# Reading an Interface One Side Chain at a Time: A Minibinder on a Spore-Associated Protein

The residue to notice first on this target is an aspartate. It sits in a β-strand with a tryptophan close by, so a negative charge and a broad greasy ring share one small patch. A binder that covers the patch has to deal with both. Around it lie more strands, with hydrophobic side chains, small polar ones and a glutamate, and a glycine-rich loop at one edge.

The target is a spore-associated protein from Nocardiopsaceae, and the sequence shown may be only one domain of it. The binder is a 90-residue minibinder. Nothing here has been tested at the bench: the structures are computed, and so is every effect on binding.

Target sequence: MVTAGLVLSANTAAYGDEAQAVQVCNSESSGETNYEWLESLTIPDGLGTVHLLWDDTTGTNCAMTFGSVSGRTYMDVGLQHTGGDNAVWDHGDFTQYAGPVYLEANFVCVDYTGAVGDRSAIDENRRCGGNPGLE

Starting binder sequence: MKEFNYTLKTEKGILLVRGVASILEENGKPLLLVRFAVRREGSPKQVLFWVKVRNGEPPEQKLKKEKKKIAEEVLNFPEIKEELESLLKQ

Predicted starting complex, target first:
């Protein structure tokens, strides 16, 4: 049985996850938004991907963690102001993804992280200028 | 993934501490990324932060202001230190 999604998903799932993150971040937001994908982190061992998105209308980041696993598995996603007090976090045993989580970050750097199973990825001090778009 | 919960008695009341640890790799070397959710009993406010924990080193965090004080308080409890040490041996 071919259950190794990494080979099959390398060409499609990464793009699918980005598009799904855009769709979910926008659909689950409490208002009219235009979240666009900014960057991602790879969780080791092909377990998943963390996505960071931005909505220029609200000055808000959205983050989600997508699992590349079969069956219900622990997943989490976290987003916080770098060096600040504000943070949001979602976690649970999921089949597809954790999140979305939202954090207003106009002119504030963010750290974001995610986990699938017992592996995680993080990046810190990102998007500091409140500058939407690339980087 | 390892989830843990502690009820910590302090001079200013009770802290309810929830933690979740996962493995993070930096420069090819494993370490723990530990997420904390901390709340004082009776308060609706929850403080969320995470720290990096490496064998033989104090927990690494880049926190400021109120978060830094709360994180330092929590990380200095013997129960929390013992938990983190136990997780590192795995």

The aspartate is Asp76 and its neighbor is Trp89. In the starting model, the binder's Arg35 reaches both. Binder strands 2, 3 and 4 supply most of the other contacts, and a loop and the first helix touch the target's Gly83 to Asp85 region. Each design below changes the incumbent, meaning the best design so far, and replaces it only if it is predicted to bind better.

## Arg35Asp

Evaluated Arg35Asp. This binder is predicted to bind far more weakly than the incumbent, which stays in place. Arg35, on binder strand 3, packs on the target's Asp76 and Trp89, forms a salt bridge with Asp76 and hydrogen-bonds to Thr113. With Asp35 the model finds no placement it trusts, so there are no new contacts to read. The likely reason is charge: the mutation brings an acid to a site that already holds one.

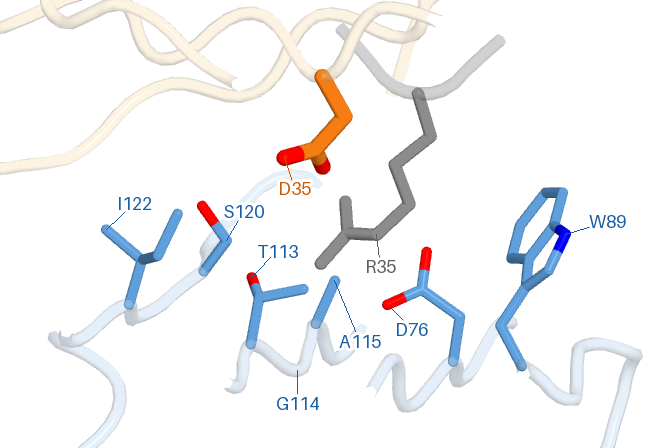
Arg35Asp, with the old side chain in gray, the new one in orange and target residues, including Asp76, Trp89 and Thr113, in blue. Here and below, any dashes link polar atoms that lie close in one sampled model; the text counts only contacts that most of the models share.

## Trp50Gln

The Trp50Gln variant is predicted to lose a great deal of affinity for the target, so the incumbent is unchanged. Trp50 lies on binder strand 4 and covers a wide stretch of the target: Gly78, Leu79, Gln80, Asp111, Thr113 and Ile122. For Gln50 the model offers no reliable pose. Glutamine is smaller and polar, and probably cannot replace the broad aromatic surface.

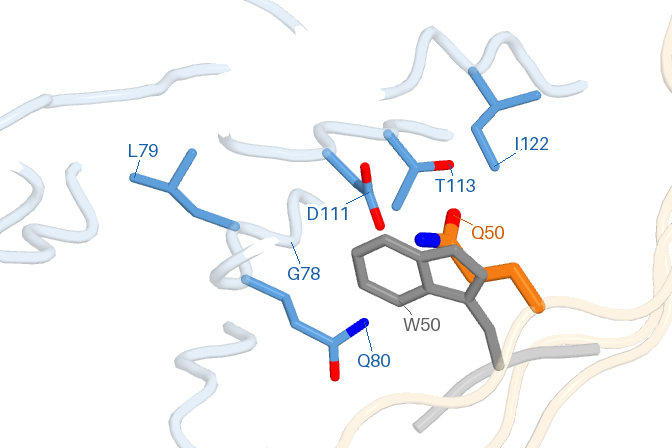
Trp50Gln beside target residues Gly78, Leu79, Gln80, Asp111, Thr113 and Ile122.

## Gln61Ala and Lys64Phe

The effect of Gln61Ala with Lys64Phe on predicted binding, judged against the incumbent, is an improvement. Both mutations are carried forward. Both positions are in a binder loop. Residue 61 has no steady contact with the target before or after. Residue 64 packs on the target's Gly83 as lysine and still does as phenylalanine. The aromatic ring may suit that glycine surface better than a charged chain, but the two mutations arrive together, so neither can claim the gain.

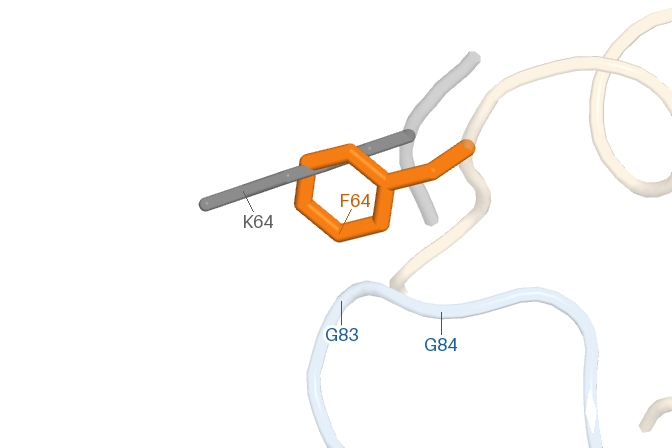
Lys64Phe beside target residues Gly83 and Gly84.

## Leu33Ile

Under Leu33Ile, predicted affinity for the target goes down steeply, and the mutation is dropped. Leu33, on binder strand 3, packs on the target's Ile122. The isoleucine version has no dependable pose. Both side chains are hydrophobic and equal in atom count, so loss of greasiness is not the explanation. The difference in branching may matter, though the contacts cannot show it.

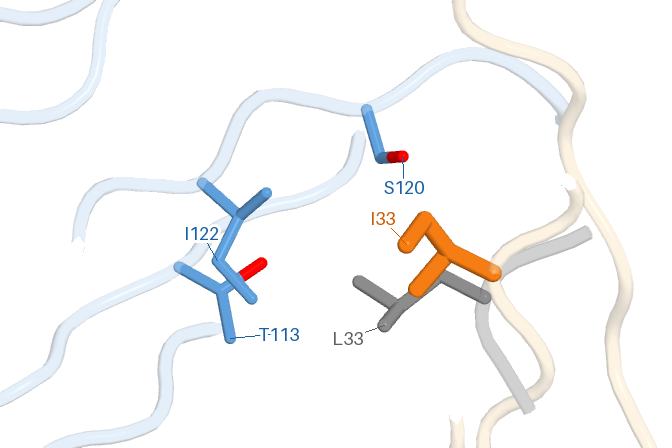
Leu33Ile beside target residues Thr113, Ser120 and Ile122.

## Arg18Gly

From what the model says, Arg18Gly likely has little or no effect on binding, and the incumbent is kept. Arg18, on binder strand 2, packs on the target's His91. Glycine has no side chain, and the contact disappears. Since so little changes in the prediction, the His91 contact probably contributes little here.

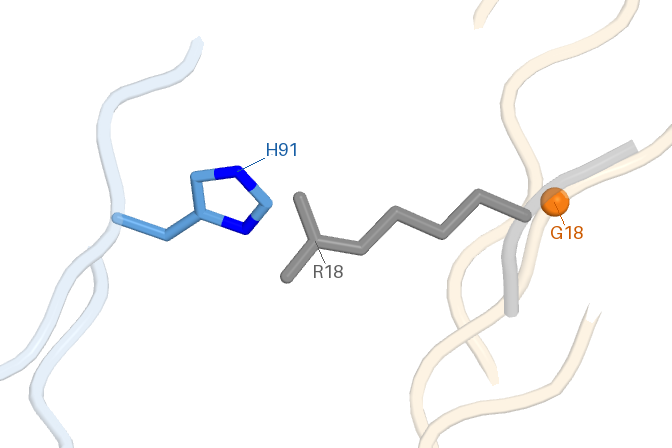
Arg18Gly beside target residue His91.

## Trp50Phe and Phe64Val

With Trp50Phe and Phe64Val, the binder is expected to bind far less tightly, and neither mutation is kept. In the incumbent, Trp50 spans the target from Gly78 to Gln80 and on to Asp111, Thr113 and Ile122, while Phe64 packs on Gly83. The model does not settle on a credible pose for the double mutant. Both new side chains are smaller than the ones they replace, which may cost contact area, but this design cannot say which loss matters more.

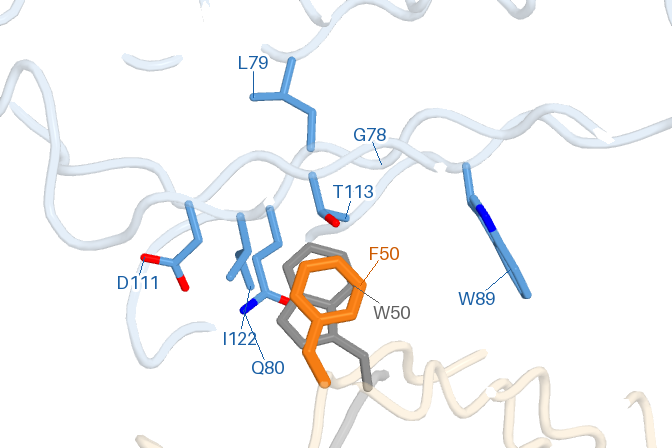
Trp50Phe beside target residues including Gly78, Leu79, Gln80, Trp89 and Ile122.

## Leu24Ser

Evaluated Leu24Ser. This binder is predicted to bind more weakly than the incumbent, which remains. Leu24, on binder strand 2, packs on the target's Ala121 and Ile122. Ser24 instead contacts Ser120, with hydrogen bonds to its side chain and its backbone. Elsewhere, the backbone hydrogen bond from binder Ile23 to Ser120 is lost, as is the packing of binder Leu48 on Val88. The new polar contacts apparently do not repay the lost hydrophobic ones.

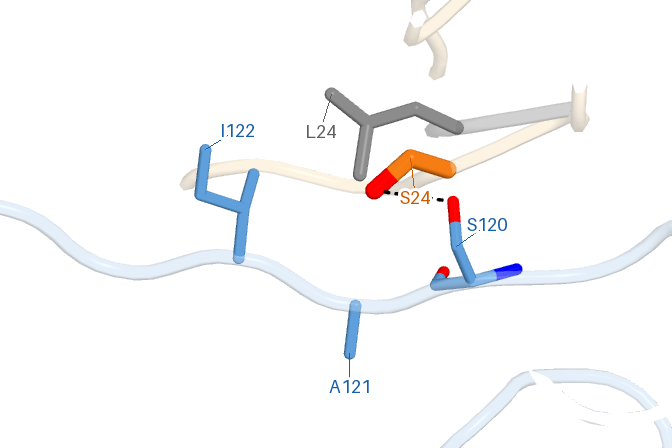
Leu24Ser beside target residues Ser120, Ala121 and Ile122.

## Leu33Gln

The Leu33Gln variant is predicted to lose a great deal of affinity for the target, and the incumbent stands. This time there is a pose to inspect. Leu33 packs on the target's Ile122, whereas Gln33 hydrogen-bonds to Thr113 and Ser120. The mutation also ends a close approach between two acids, binder Glu26 and target Glu124, which should help if anything. A polar side chain next to Ile122 is the likelier problem: two hydrogen bonds do not seem to make up for the missing hydrophobic contact.

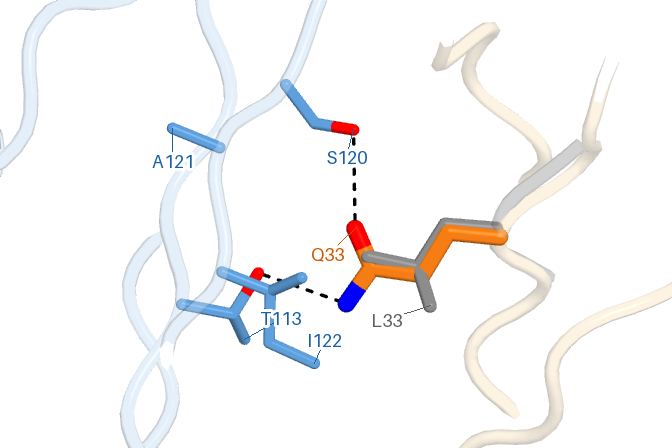
Leu33Gln beside target residues Thr113, Ser120, Ala121 and Ile122.

## Lys67Phe

The effect of Lys67Phe on predicted binding, judged against the incumbent, is a reduction, so lysine stays. Lys67, on binder helix 1, packs on the target's Asp85 and also hydrogen-bonds to it through the binder backbone. Phe67 still packs on Asp85 and adds Asn86, but the backbone hydrogen bond is gone. Phenylalanine also has no positive charge to set against the aspartate, which probably counts against it.

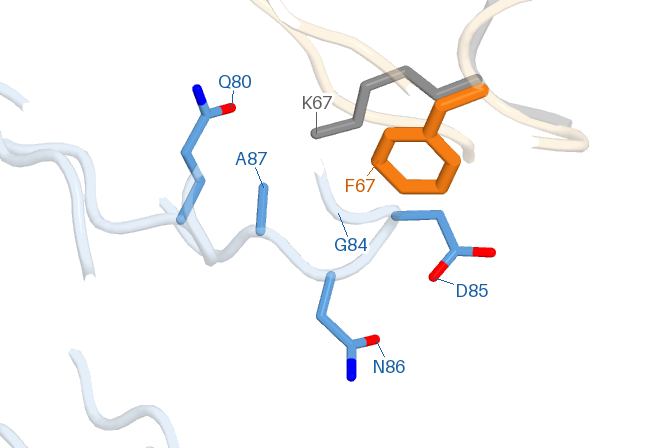
Lys67Phe beside target residues Gln80, Gly84, Asp85, Asn86 and Ala87.

## Leu48Ile

Under Leu48Ile, predicted affinity for the target goes up, and the design becomes the new incumbent. Residue 48 is on binder strand 4. It packs on the target's Ala87, Val88 and Trp89 as leucine, and on the same three as isoleucine. The contacts therefore do not explain the gain. All that can be said is that the hydrophobic character is kept while the branching changes.

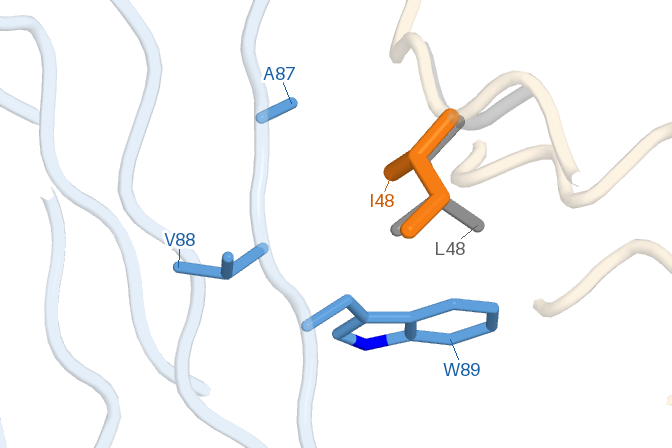
Leu48Ile beside target residues Ala87, Val88 and Trp89.

## Lys67Tyr

From what the model says, Lys67Tyr likely diminishes binding, and the incumbent keeps its lysine. In the current model Lys67 hydrogen-bonds through its side chain to the target's Gln80 and to the backbone of Asp85, and its own backbone hydrogen-bonds to Asp85 as well. Tyr67 keeps only packing on Asp85. Binder Ile48 also loses its contact with Val88. As with phenylalanine, a neutral ring replaces a positive charge beside an acid, a plausible reason for the drop.

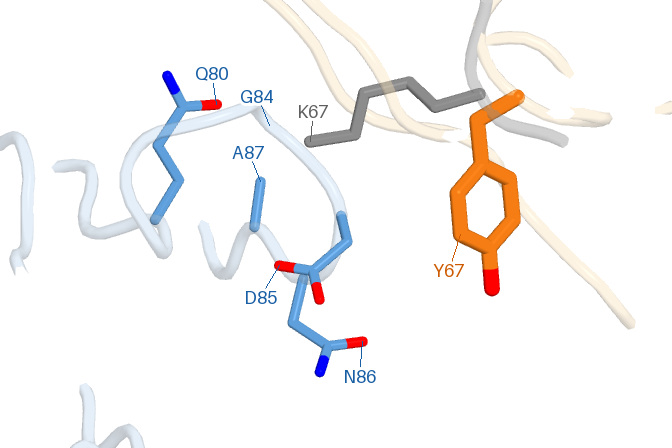
Lys67Tyr beside target residues Gln80, Gly84, Asp85, Asn86 and Ala87.

## Ser22Thr

With Ser22Thr, the binder is expected to bind more tightly, and threonine is carried forward. Ser22, on binder strand 2, hydrogen-bonds to the target's Ser120. Thr22 keeps that bond and also packs on Ala115. Threonine is serine with an extra methyl group, and the added hydrophobic contact is a reasonable source of the gain.

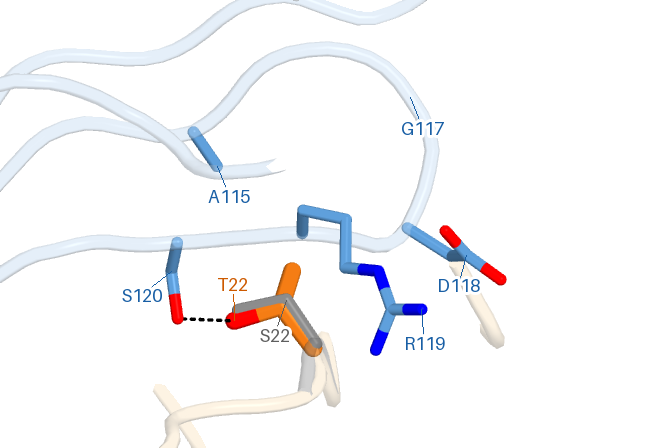
Ser22Thr beside target residues Ala115, Gly117, Asp118, Arg119 and Ser120.

## Arg18His

Evaluated Arg18His. This binder is predicted to bind about as strongly as the incumbent, which is retained. Arg18 now both packs on and hydrogen-bonds to the target's His91, while His18 only grazes it. The salt bridge between binder Lys62 and target Glu124 also drops out of the model. That the prediction hardly moves suggests, as glycine did, that position 18 is not critical.

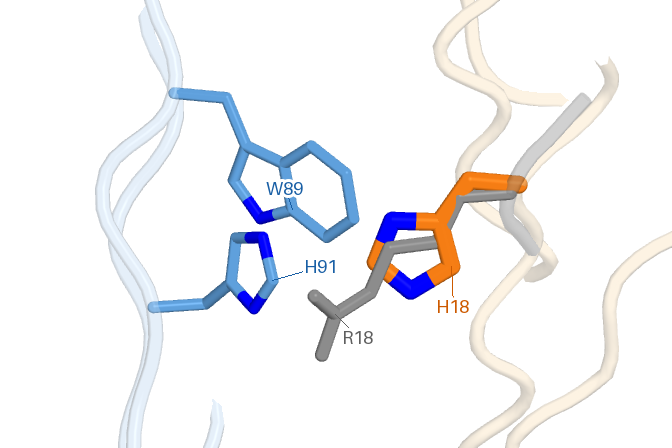
Arg18His beside target residues Trp89 and His91.

## Leu24Val and Arg35Ser

The variant with Leu24Val and Arg35Ser is predicted to lose a great deal of affinity for the target, and neither mutation is adopted. Leu24 packs on the target's Ala121 and Ile122. Arg35 pairs with Asp76, hydrogen-bonds to Thr113 and packs on Trp89. No trustworthy pose emerges for the double mutant. Serine cannot supply the positive charge opposite Asp76, which may well hurt, but the share due to Leu24Val remains unknown.

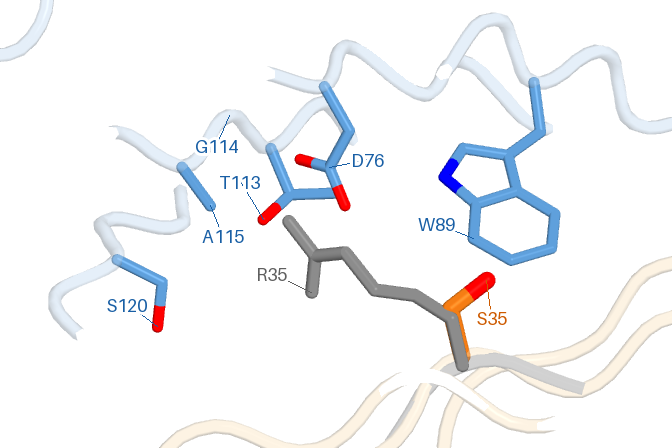
Arg35Ser, laid onto the earlier design's pose, beside target residues including Asp76, Trp89 and Thr113.

## Arg18His and Glu25Val

The effect of Arg18His with Glu25Val on predicted binding, judged against the incumbent, is roughly neutral. Neither is carried forward. His18 again has only a marginal contact with the target's His91. Glu25, on binder strand 2, makes a slight contact with Arg119, and Val25 makes no steady one. Arg18His alone also leaves the prediction about level, so Glu25Val appears to add little in either direction.

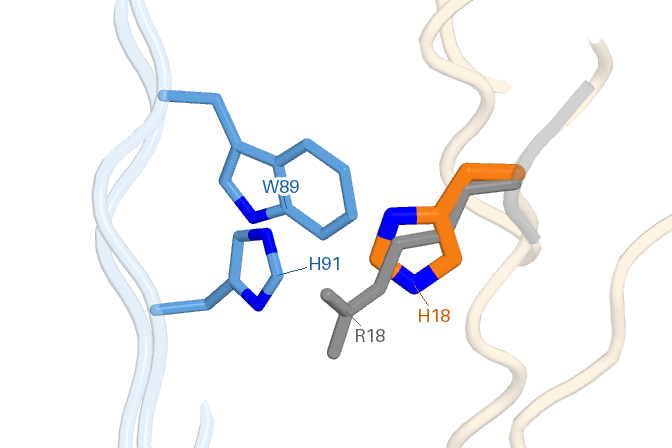
Arg18His, from the design that also carries Glu25Val, beside target residues Trp89 and His91.

## Thr22Ile and Glu25Ile

Under Thr22Ile and Glu25Ile, predicted affinity for the target goes down sharply, and the incumbent is untouched. Thr22 packs on the target's Ala115 and hydrogen-bonds to Ser120, while Glu25 has only its slight contact with Arg119. The model gives no pose worth reading for the pair. Isoleucine has no hydroxyl, so it cannot keep the side-chain hydrogen bond to Ser120. That is a likely cost, but Glu25Ile is not tested alone and may share the blame.

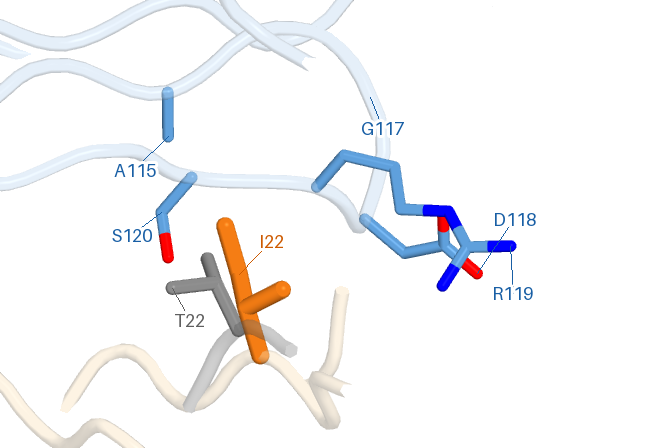
Thr22Ile, laid onto the earlier design's pose, beside target residues including Ala115, Asp118 and Ser120.

## Arg18Lys and Leu24Asn

From what the model says, Arg18Lys with Leu24Asn likely diminishes binding, and both are set aside. Lys18 makes only a faint contact with the target's His91. Asn24 gives up packing on Ala121 and Ile122 for a side-chain hydrogen bond to the backbone of Ser120. Other contacts go too: Thr22 on Ala115, the Ile23 backbone hydrogen bond to Ser120, and the packing of Arg35 on Asp76. The loss of hydrophobic contact at 24 is the likelier cause, given Leu24Ser, but the pair is not separated.

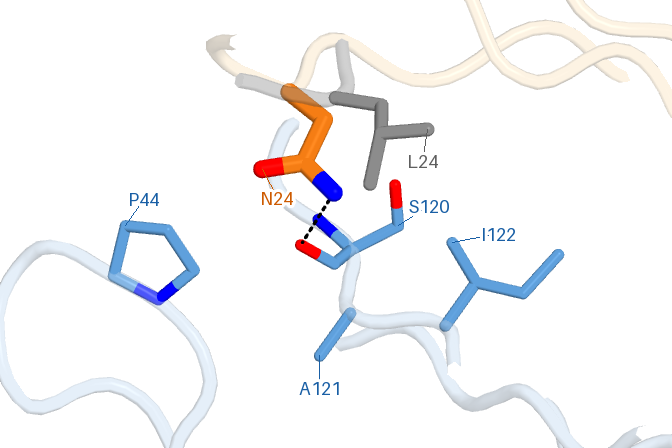
Leu24Asn beside target residues Pro44, Ser120, Ala121 and Ile122.

## Lys52Arg and Phe64Met

With Lys52Arg and Phe64Met, the binder is expected to bind about as tightly as before, so the incumbent stays. Residue 52, on binder strand 4, keeps its salt bridge with the target's Glu124, as expected when one positive side chain replaces another. Met64 still packs on Gly83 but loses Gly84. Any small effects of the two could cancel, and this design would not reveal it.

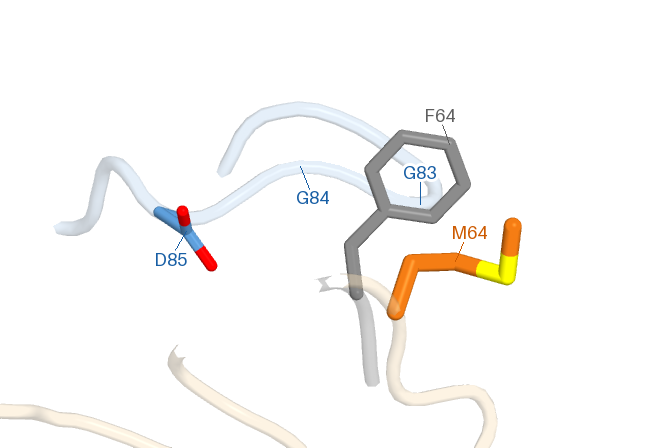
Phe64Met beside target residues Gly83, Gly84 and Asp85.

## The final design

The last incumbent is the best design overall. It carries Gln61Ala, Lys64Phe, Leu48Ile and Ser22Thr, and is predicted to bind far more strongly than the starting binder. The model is confident of its interface.

Final binder sequence: MKEFNYTLKTEKGILLVRGVATILEENGKPLLLVRFAVRREGSPKQVIFWVKVRNGEPPEAKLFKEKKKIAEEVLNFPEIKEELESLLKQ

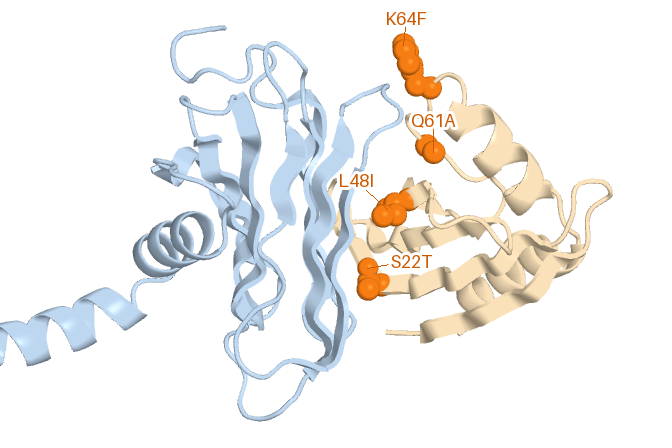
The whole final complex, with the target in pale blue, the binder in pale orange and the side chains that differ from the start as orange spheres.

## What this target wants from a binder

The predictions favor a positive charge opposite Asp76. Arginine at binder position 35 provides it and also reaches Trp89 and Thr113. Aspartate there is predicted to be very costly, and serine fares just as badly, though alongside a second mutation.

They also favor a broad aromatic at position 50, lying across Gly78 to Gln80, Thr113 and Ile122. Glutamine fails alone, and phenylalanine fails in company with Phe64Val. Around Ile122, positions 24 and 33 call for hydrophobic side chains, and leucine is the best tried at each. Polar replacements at either tend to win hydrogen bonds and still lose predicted affinity. Greasiness is not enough at 33, where isoleucine also fails. At 48, by contrast, isoleucine is preferred to leucine, so the choice between the two has to be made position by position.

Position 22 favors a small side chain that can both hydrogen-bond to Ser120 and touch Ala115, as threonine does. Position 67 favors lysine near Asp85 over neutral aromatics. Position 52 accepts lysine or arginine facing Glu124, the latter seen only together with Phe64Met. At 64, phenylalanine on the glycine loop belongs to an improved pair, and methionine appears tolerable, but neither is tested alone.

Position 18, near His91, is forgiving, and so a poor place to look for large gains. The general advice the predictions support is to keep the charges opposite Asp76 and Asp85, keep the hydrophobic contacts around Ile122, and not to trade those contacts for hydrogen bonds.